# An antibody Fv against S-adenosylmethionine decarboxylase proenzyme

The binder covers a surface where helices meet β-strands on S-adenosylmethionine decarboxylase proenzyme from Chloroflexota. Hydrophobic side chains lie among charged and polar ones.

Target: MNQLEPLGILILKSLGTQILLDLENCNSDILDDIDLIKTILKEAASLSGATIIGETFHKFQPVGVTGVVSIAESHICIHTWPEYSYASVDIFSCGDDFNLETASQIIGERLESTDSFSRVIERGLRDGQSNEDSNK

Starting binder: VH: EVQLVESGGGLVQPGGSLRLSCAASGFTYEFGPAHWVRQAPGKGLEWVASISDVRLTTSYADSVKGRFTISADTSKNTAYLQMNSLRAEDTAVYYCARRVWVFVREGRNTNLTYWGQGTLVTVSS VL: DIQMTQSPSSLSASVGDRVTITCRASQSIRYNLAWYQQKPGSAPSLLIYSASRLQSGVPSRFSGSRSGTDFTLTISSLQPEDFATYYCQQSFDIERLTFGQGTKVEIK

Predicted structure:
Amino acid sequence: MNQLEPLGILILKSLGTQILLDLENCNSDILDDIDLIKTILKEAASLSGATIIGETFHKFQPVGVTGVVSIAESHICIHTWPEYSYASVDIFSCGDDFNLETASQIIGERLESTDSFSRVIERGLRDGQSNEDSNK
Amino acid sequence: EVQLVESGGGLVQPGGSLRLSCAASGFTYEFGPAHWVRQAPGKGLEWVASISDVRLTTSYADSVKGRFTISADTSKNTAYLQMNSLRAEDTAVYYCARRVWVFVREGRNTNLTYWGQGTLVTVSS
Amino acid sequence: DIQMTQSPSSLSASVGDRVTITCRASQSIRYNLAWYQQKPGSAPSLLIYSASRLQSGVPSRFSGSRSGTDFTLTISSLQPEDFATYYCQQSFDIERLTFGQGTKVEIK
Repeated sequence: MNQLEPLGILILKSLGTQILLDLENCNSDILDDIDLIKTILKEAASLSGATIIGETFHKFQPVGVTGVVSIAESHICIHTWPEYSYASVDIFSCGDDFNLETASQIIGERLESTDSFSRVIERGLRDGQSNEDSNK
Repeated sequence: EVQLVESGGGLVQPGGSLRLSCAASGFTYEFGPAHWVRQAPGKGLEWVASISDVRLTTSYADSVKGRFTISADTSKNTAYLQMNSLRAEDTAVYYCARRVWVFVREGRNTNLTYWGQGTLVTVSS
Repeated sequence: DIQMTQSPSSLSASVGDRVTITCRASQSIRYNLAWYQQKPGSAPSLLIYSASRLQSGVPSRFSGSRSGTDFTLTISSLQPEDFATYYCQQSFDIERLTFGQGTKVEIK
């Protein structure tokens, strides 16, 4: 059954989806705790269907944590500013098995954010039906 | 579907003890900050106790400090309120509440508070 | 601690009236305010979250607004089922829930 072609409907596909989280009014003690940040990101990955393949975390002085959890074909990155009760998080997935919404939910909840903003960016847009220029 | 179910209420004499339970189900992540809120007959809502989900930090209203203990069992997605040395003024409907951070793909995220149906605690001779 | 000052404590109104209830936070809580309706014998029911967003299933006659630390719940045309007690609640401080004192809306 061919279904979309008769109408000329343009279907865009992406190579990956990225969620950008700006997390405000987080718990500053959590944001400055590298071990908790590591645990939270790894939990978010695991409960979202990911297999973790690596991790890198760094504690800054006087405060702040940067971390990356590498997932097969994906990643979760975080940078914290405890002095502003703020964290930036990006979650990128190329695969179907990683639930970006679940990972975002866990991170926002566990950092105790009360005011935050998110954006979704589709990366590597491709012409799923070979349309010529309609996706610029 | 999100559900919070309180249990453990009942009739107790002054000086007695009760343990309330709040079982949660239907959340994307089955454990989050838990709260107990009470309402005496004809009165407003009074916050009683809270426990955070990450550090398990507890806090209590002055009226219950030293008598009540909030705790959580994350493996059972259940919060508890141990109430000791009960007094007549502790008579109330006790509600469990959970604050959940709610993700949306585009825009402002927010927190929602979900409530159970309440369990009645009556402290009288 | 964040304190929520709700007013009035009670009001009398007729069906069809416009009703306004206010809540003031003692410090900035940004948009972290919810409005609840409670009828006797029931748990509080969510009406408005994030200061102005209507909960699913809540009639459009309910609305919420924010101006700085002042928050307003408005019922544009009061219906018989709207006679209840209303509470505001801040969600900015997650370590404790703070409520307004409540506003009882009664039939005139």

All structures and binding outcomes here are computed predictions rather than measurements. Numbering is sequential along each chain. Binder residues are marked heavy or light, and unmarked residues belong to the target.

## The heavy CDR3 loop

The starting binder is the current lead. The first design combines heavy Val100→Tyr and heavy Phe103→Asn. The valine grazes Gln105 and Glu109, while the phenylalanine rests against Ile19, Leu21, Glu101, Ser104 and Gln105. Built into the current lead, these changes loosen predicted binding greatly. No reliable pose emerges. Replacing a ring with a small amide beside hydrophobic residues is a plausible cause, though neither change is tested alone.

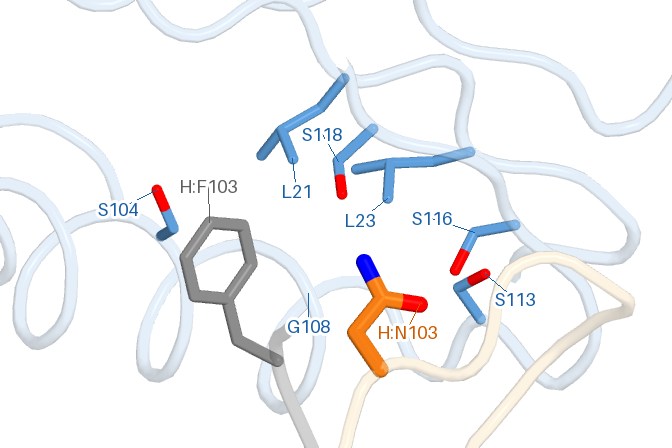
Heavy Phe103→Asn laid onto the earlier pose, with the old side chain gray, the new one orange, and target residues including Leu21, Leu23 and Ser104 blue. These views use one predicted model apiece and draw its polar contacts as dashes; some don't hold up in repeat predictions, and the text doesn't count them.

Next, heavy Val100→His accompanies heavy Glu106→Lys. The glutamate lies against Arg119 and Val120 and hydrogen-bonds to the latter's backbone. This form is predicted to perform far worse than the current lead. Its placement is uncertain, but lysine may be repelled by Arg119.

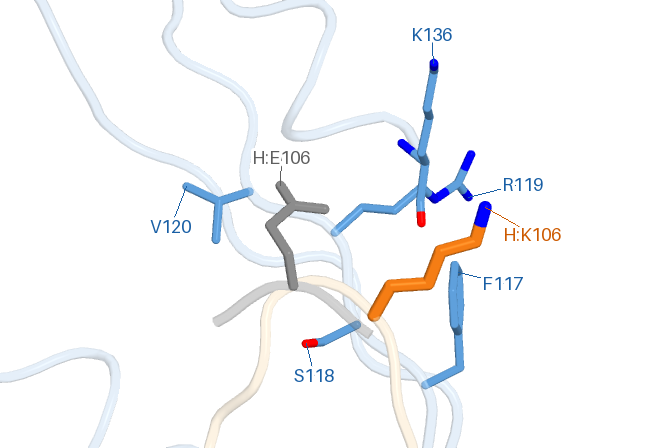
Heavy Glu106→Lys with target Ser118, Arg119 and Val120.

Heavy Glu106→Asp shortens the same glutamate, and heavy Gly107→Leu replaces a glycine whose backbone hydrogen-bonds with that of Ser118. If the binder takes on both, engagement will likely be severely impaired. No dependable contacts emerge. Pairing with the target strand may rely on glycine's small size or flexibility.

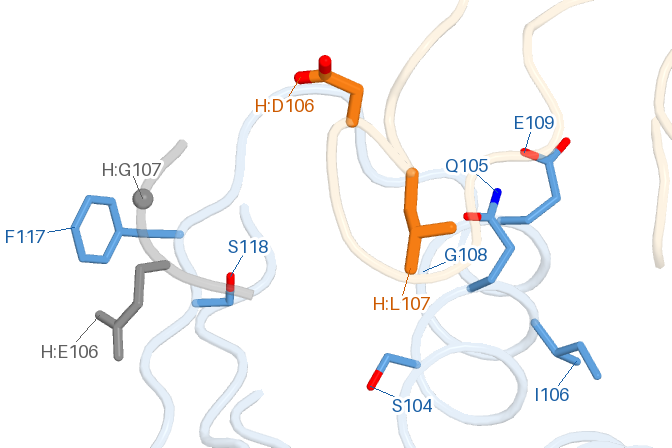
Heavy Gly107→Leu and Glu106→Asp laid onto the earlier pose, with target Gln105, Phe117 and Ser118.

Another design pairs heavy Gly107→Tyr with heavy Arg99→Ser, where arginine hydrogen-bonds to the Ser113 backbone. Computationally, it binds much less favorably than the current lead. The pose is unresolved; serine may fall short of Ser113, or tyrosine may crowd the loop.

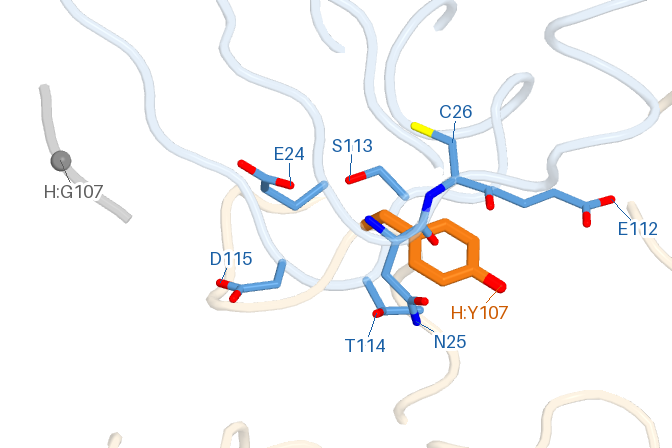
Heavy Gly107→Tyr laid onto the earlier pose, with target Ser113, Thr114 and Asp115.

Heavy Gly107→Tyr returns with heavy Val104→Thr. Both original residues hydrogen-bond to Ser118 through their backbones. With this variant, binding is expected to fall far below the current lead's. It has no trustworthy pose, and the recurring loss of glycine is the natural suspect.

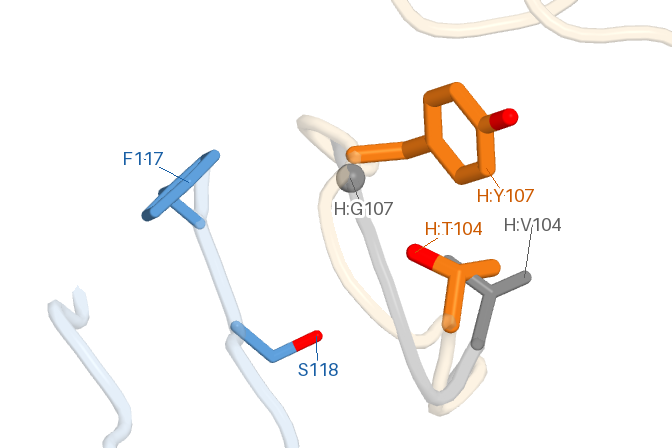
Heavy Gly107→Tyr and Val104→Thr with target Phe117 and Ser118.

## The helical patch and the Thr114 edge

Heavy Val54→Phe comes with heavy Leu56→Gly. The valine touches Ile30, Leu36 and Arg110, whereas the leucine has no lasting contact. Engineered into the current lead, the pair tightens predicted binding and is carried forward. Phenylalanine meets Leu36, Ile40 and Arg110, glycine stays clear of the target, and heavy Glu30 gains a salt bridge to Arg110. The larger ring may cover this hydrophobic patch better, although glycine could also help by relaxing the loop.

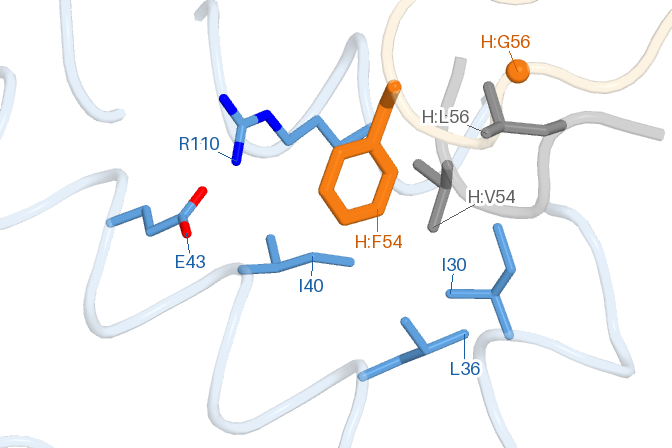
Heavy Val54→Phe and Leu56→Gly with target Ile30, Leu36, Ile40 and Arg110.

The next changes are heavy Asn111→Ile and light Glu95→Lys. The asparagine hydrogen-bonds to the Thr114 backbone, and the glutamate sits near the similarly charged Glu112. This form is modelled to perform better than the current lead and replaces it. Isoleucine rests on Thr114, while lysine finds no steady partner. Added packing, relief of repulsion or both may outweigh a lost salt bridge between heavy Arg55 and Glu112.

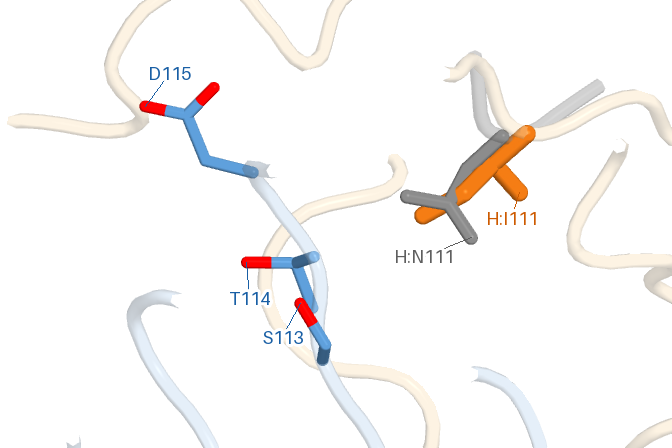
Heavy Asn111→Ile with target Ser113, Thr114 and Asp115.

## Along the target strand

One design combines heavy Arg55→Gly, Glu106→Asp and Gly107→Lys. The arginine touches Ile30, and the other two line the stretch from Ser118 to Val120. If the current lead takes these on, engagement will likely be much weaker. The new glycine loses Ile30, and aspartate keeps hydrogen bonds to the strand but gives up packing on Arg119 and Val120. Lysine preserves the Ser118 backbone bond, so a side chain here need not break the pairing. Lost packing may explain the decline.

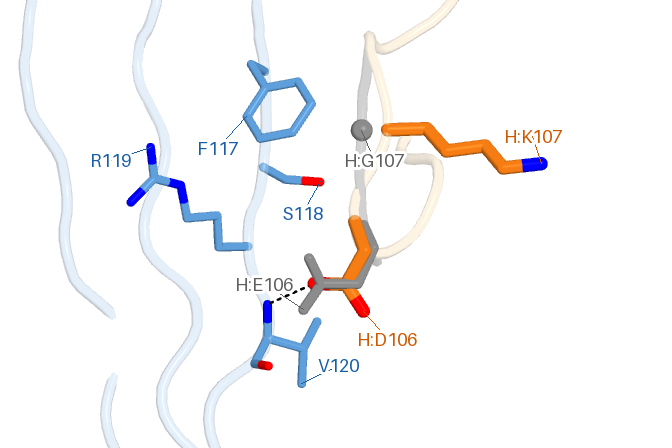
Heavy Glu106→Asp and Gly107→Lys with target Phe117 through Val120.

Heavy Val100→Asn, Val104→Thr and Arg105→Phe follow. The valines border the helix and strand respectively, while the arginine touches Val120 and forms salt bridges with Glu101 and Glu122. Computed binding compares very unfavorably with the current lead's. No convincing pose results, possibly because phenylalanine cannot pair with those acids.

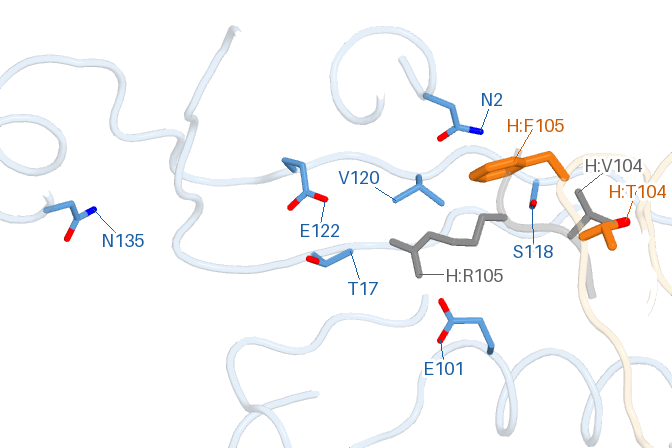
Heavy Arg105→Phe and Val104→Thr with target Glu101, Val120 and Glu122.

Heavy Arg108→Glu and Ile111→Leu alter a salt bridge to Asp115 and a contact with Thr114. With both in place, binding is expected to decrease relative to the current lead. Leucine still meets Thr114, but glutamate only brushes Ser116 and Phe117, making the missing salt bridge the likelier cause.

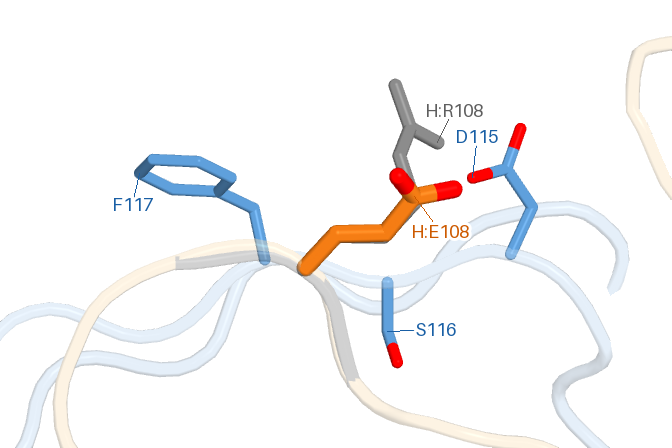
Heavy Arg108→Glu with target Asp115, Ser116 and Phe117.

Heavy Val100→Gly and light Ser91→Tyr change residues with faint contacts, the valine to Gln105 and Glu109 and the serine to Thr114. Introduced into the current lead, they sharply loosen predicted binding. Neither new residue holds a contact, the binder shifts, and heavy Glu30 loses its packing against Arg110. The original residues may support loop shape.

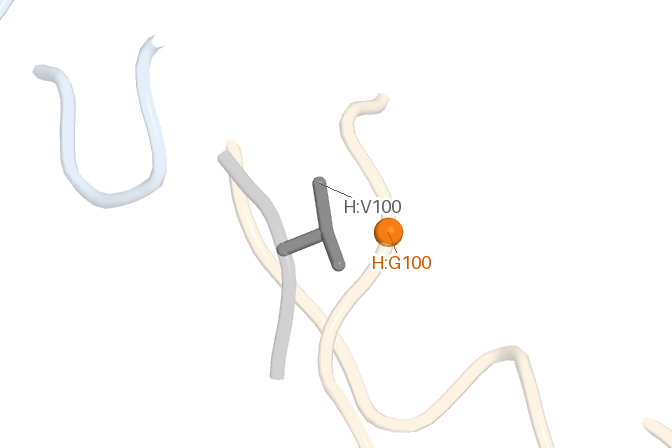
Heavy Val100→Gly with the old binder laid onto the new pose and no target residue near enough to draw.

Heavy Arg108→Leu and Ile111→Val revisit the contacts with Asp115 and Thr114. This form is predicted to perform far worse than the current lead. It cannot be placed reliably, but the result again fits a need for positive charge opposite Asp115.

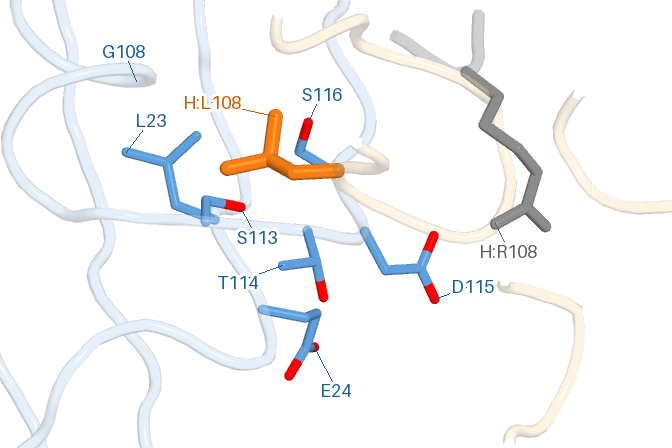
Heavy Arg108→Leu laid onto the earlier pose, with target Thr114, Asp115 and Ser116.

## Around Arg110 and Asn25

Heavy Glu30→Arg is paired with heavy Arg99→Ser. In the current lead, the glutamate forms a salt bridge with Arg110 and the arginine with Glu109. If the binder adopts both changes, engagement will likely be greatly impaired. There is no settled pose. Both charge pairs are presumably lost, and the new arginine may repel Arg110.

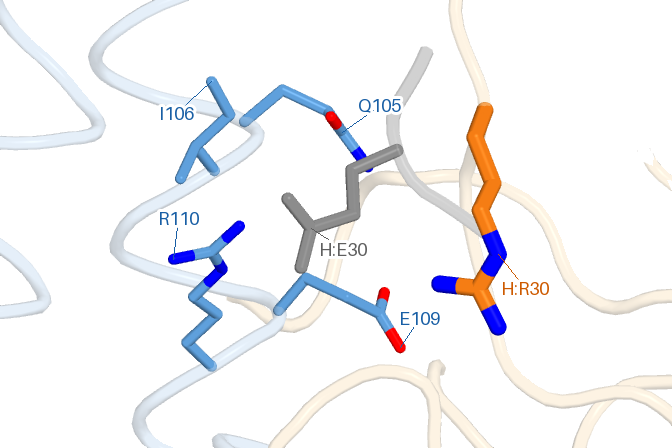
Heavy Glu30→Arg laid onto the earlier pose, with target Ile106, Glu109 and Arg110.

Heavy Arg55→Met and light Ser91→Gly replace residues that lean on Ile30 and graze Thr114, respectively. Computationally, this design binds far less favorably than the current lead. Methionine touches Ile30 and Leu36, glycine still grazes Thr114, and the Arg110 salt bridge passes from heavy Glu30 to heavy Asp53, which also nears the acidic Glu109. That rearrangement may matter, since the local contacts do not explain the drop.

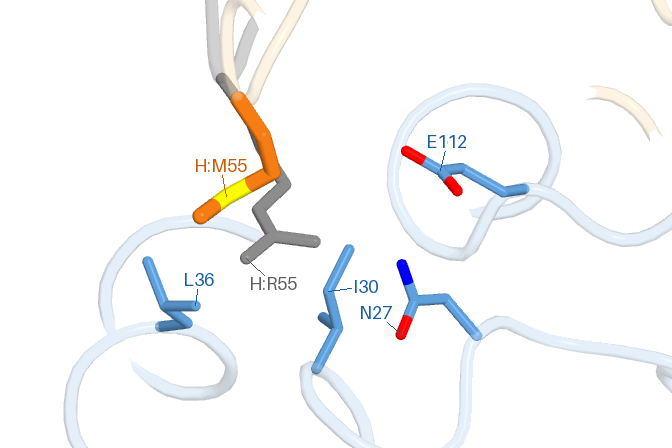
Heavy Arg55→Met with target Asn27, Ile30, Leu36 and Glu112.

Heavy Phe31→Leu and Pro33→Arg come with light Phe92→Tyr. Both heavy residues skim Glu109, and the light phenylalanine rests on Asn25. With these changes, binding is expected to increase, and the design becomes the current lead. Tyrosine keeps the packing and adds a hydrogen bond to Asn25, while the heavy positions remain marginal contacts. That bond plausibly helps, although its contribution is not isolated.

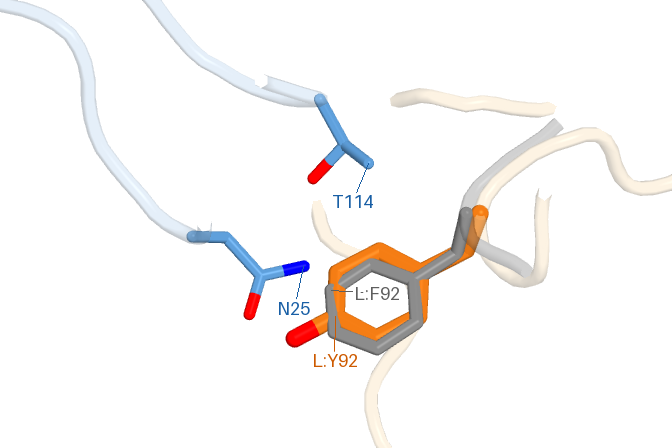
Light Phe92→Tyr with target Asn25 and Thr114.

## The whole interface

The best design carries heavy Phe31→Leu, Pro33→Arg, Val54→Phe, Leu56→Gly and Asn111→Ile, plus light Phe92→Tyr and Glu95→Lys. Its predicted binding is far better than the starting binder's.

Final binder: VH: EVQLVESGGGLVQPGGSLRLSCAASGFTYELGRAHWVRQAPGKGLEWVASISDFRGTTSYADSVKGRFTISADTSKNTAYLQMNSLRAEDTAVYYCARRVWVFVREGRNTILTYWGQGTLVTVSS VL: DIQMTQSPSSLSASVGDRVTITCRASQSIRYNLAWYQQKPGSAPSLLIYSASRLQSGVPSRFSGSRSGTDFTLTISSLQPEDFATYYCQQSYDIKRLTFGQGTKVEIK

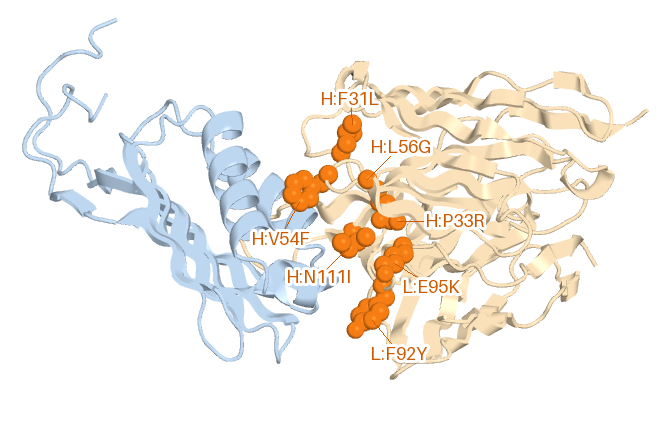
The final complex, with the target pale blue, the binder pale orange and side chains that differ from the start as orange spheres.

The predictions favor an aromatic core, with heavy Trp101 (never varied) on Leu23 and heavy Phe103 on Ile19 and Leu21. Beside it, heavy Gly107 and heavy Asn109 pair with the target strand's backbone, and heavy Glu106 lies along Arg119 and Val120. Complementary charges surround this core: heavy Arg105 faces Glu101, heavy Arg108 and light Arg30 face Asp115, and heavy Glu30 faces Arg110.

At the edges, the favored designs have a large hydrophobic residue at heavy 54, isoleucine at heavy 111, a hydrogen-bonding ring at light 92 and no acid at light 95. Because changes come in groups, these individual preferences are inferences. The predictions argue against removing or reversing the paired charges, adding a side chain at heavy 107, or assuming that peripheral residues such as heavy Arg55, heavy Val100 and light Ser91 are free to vary.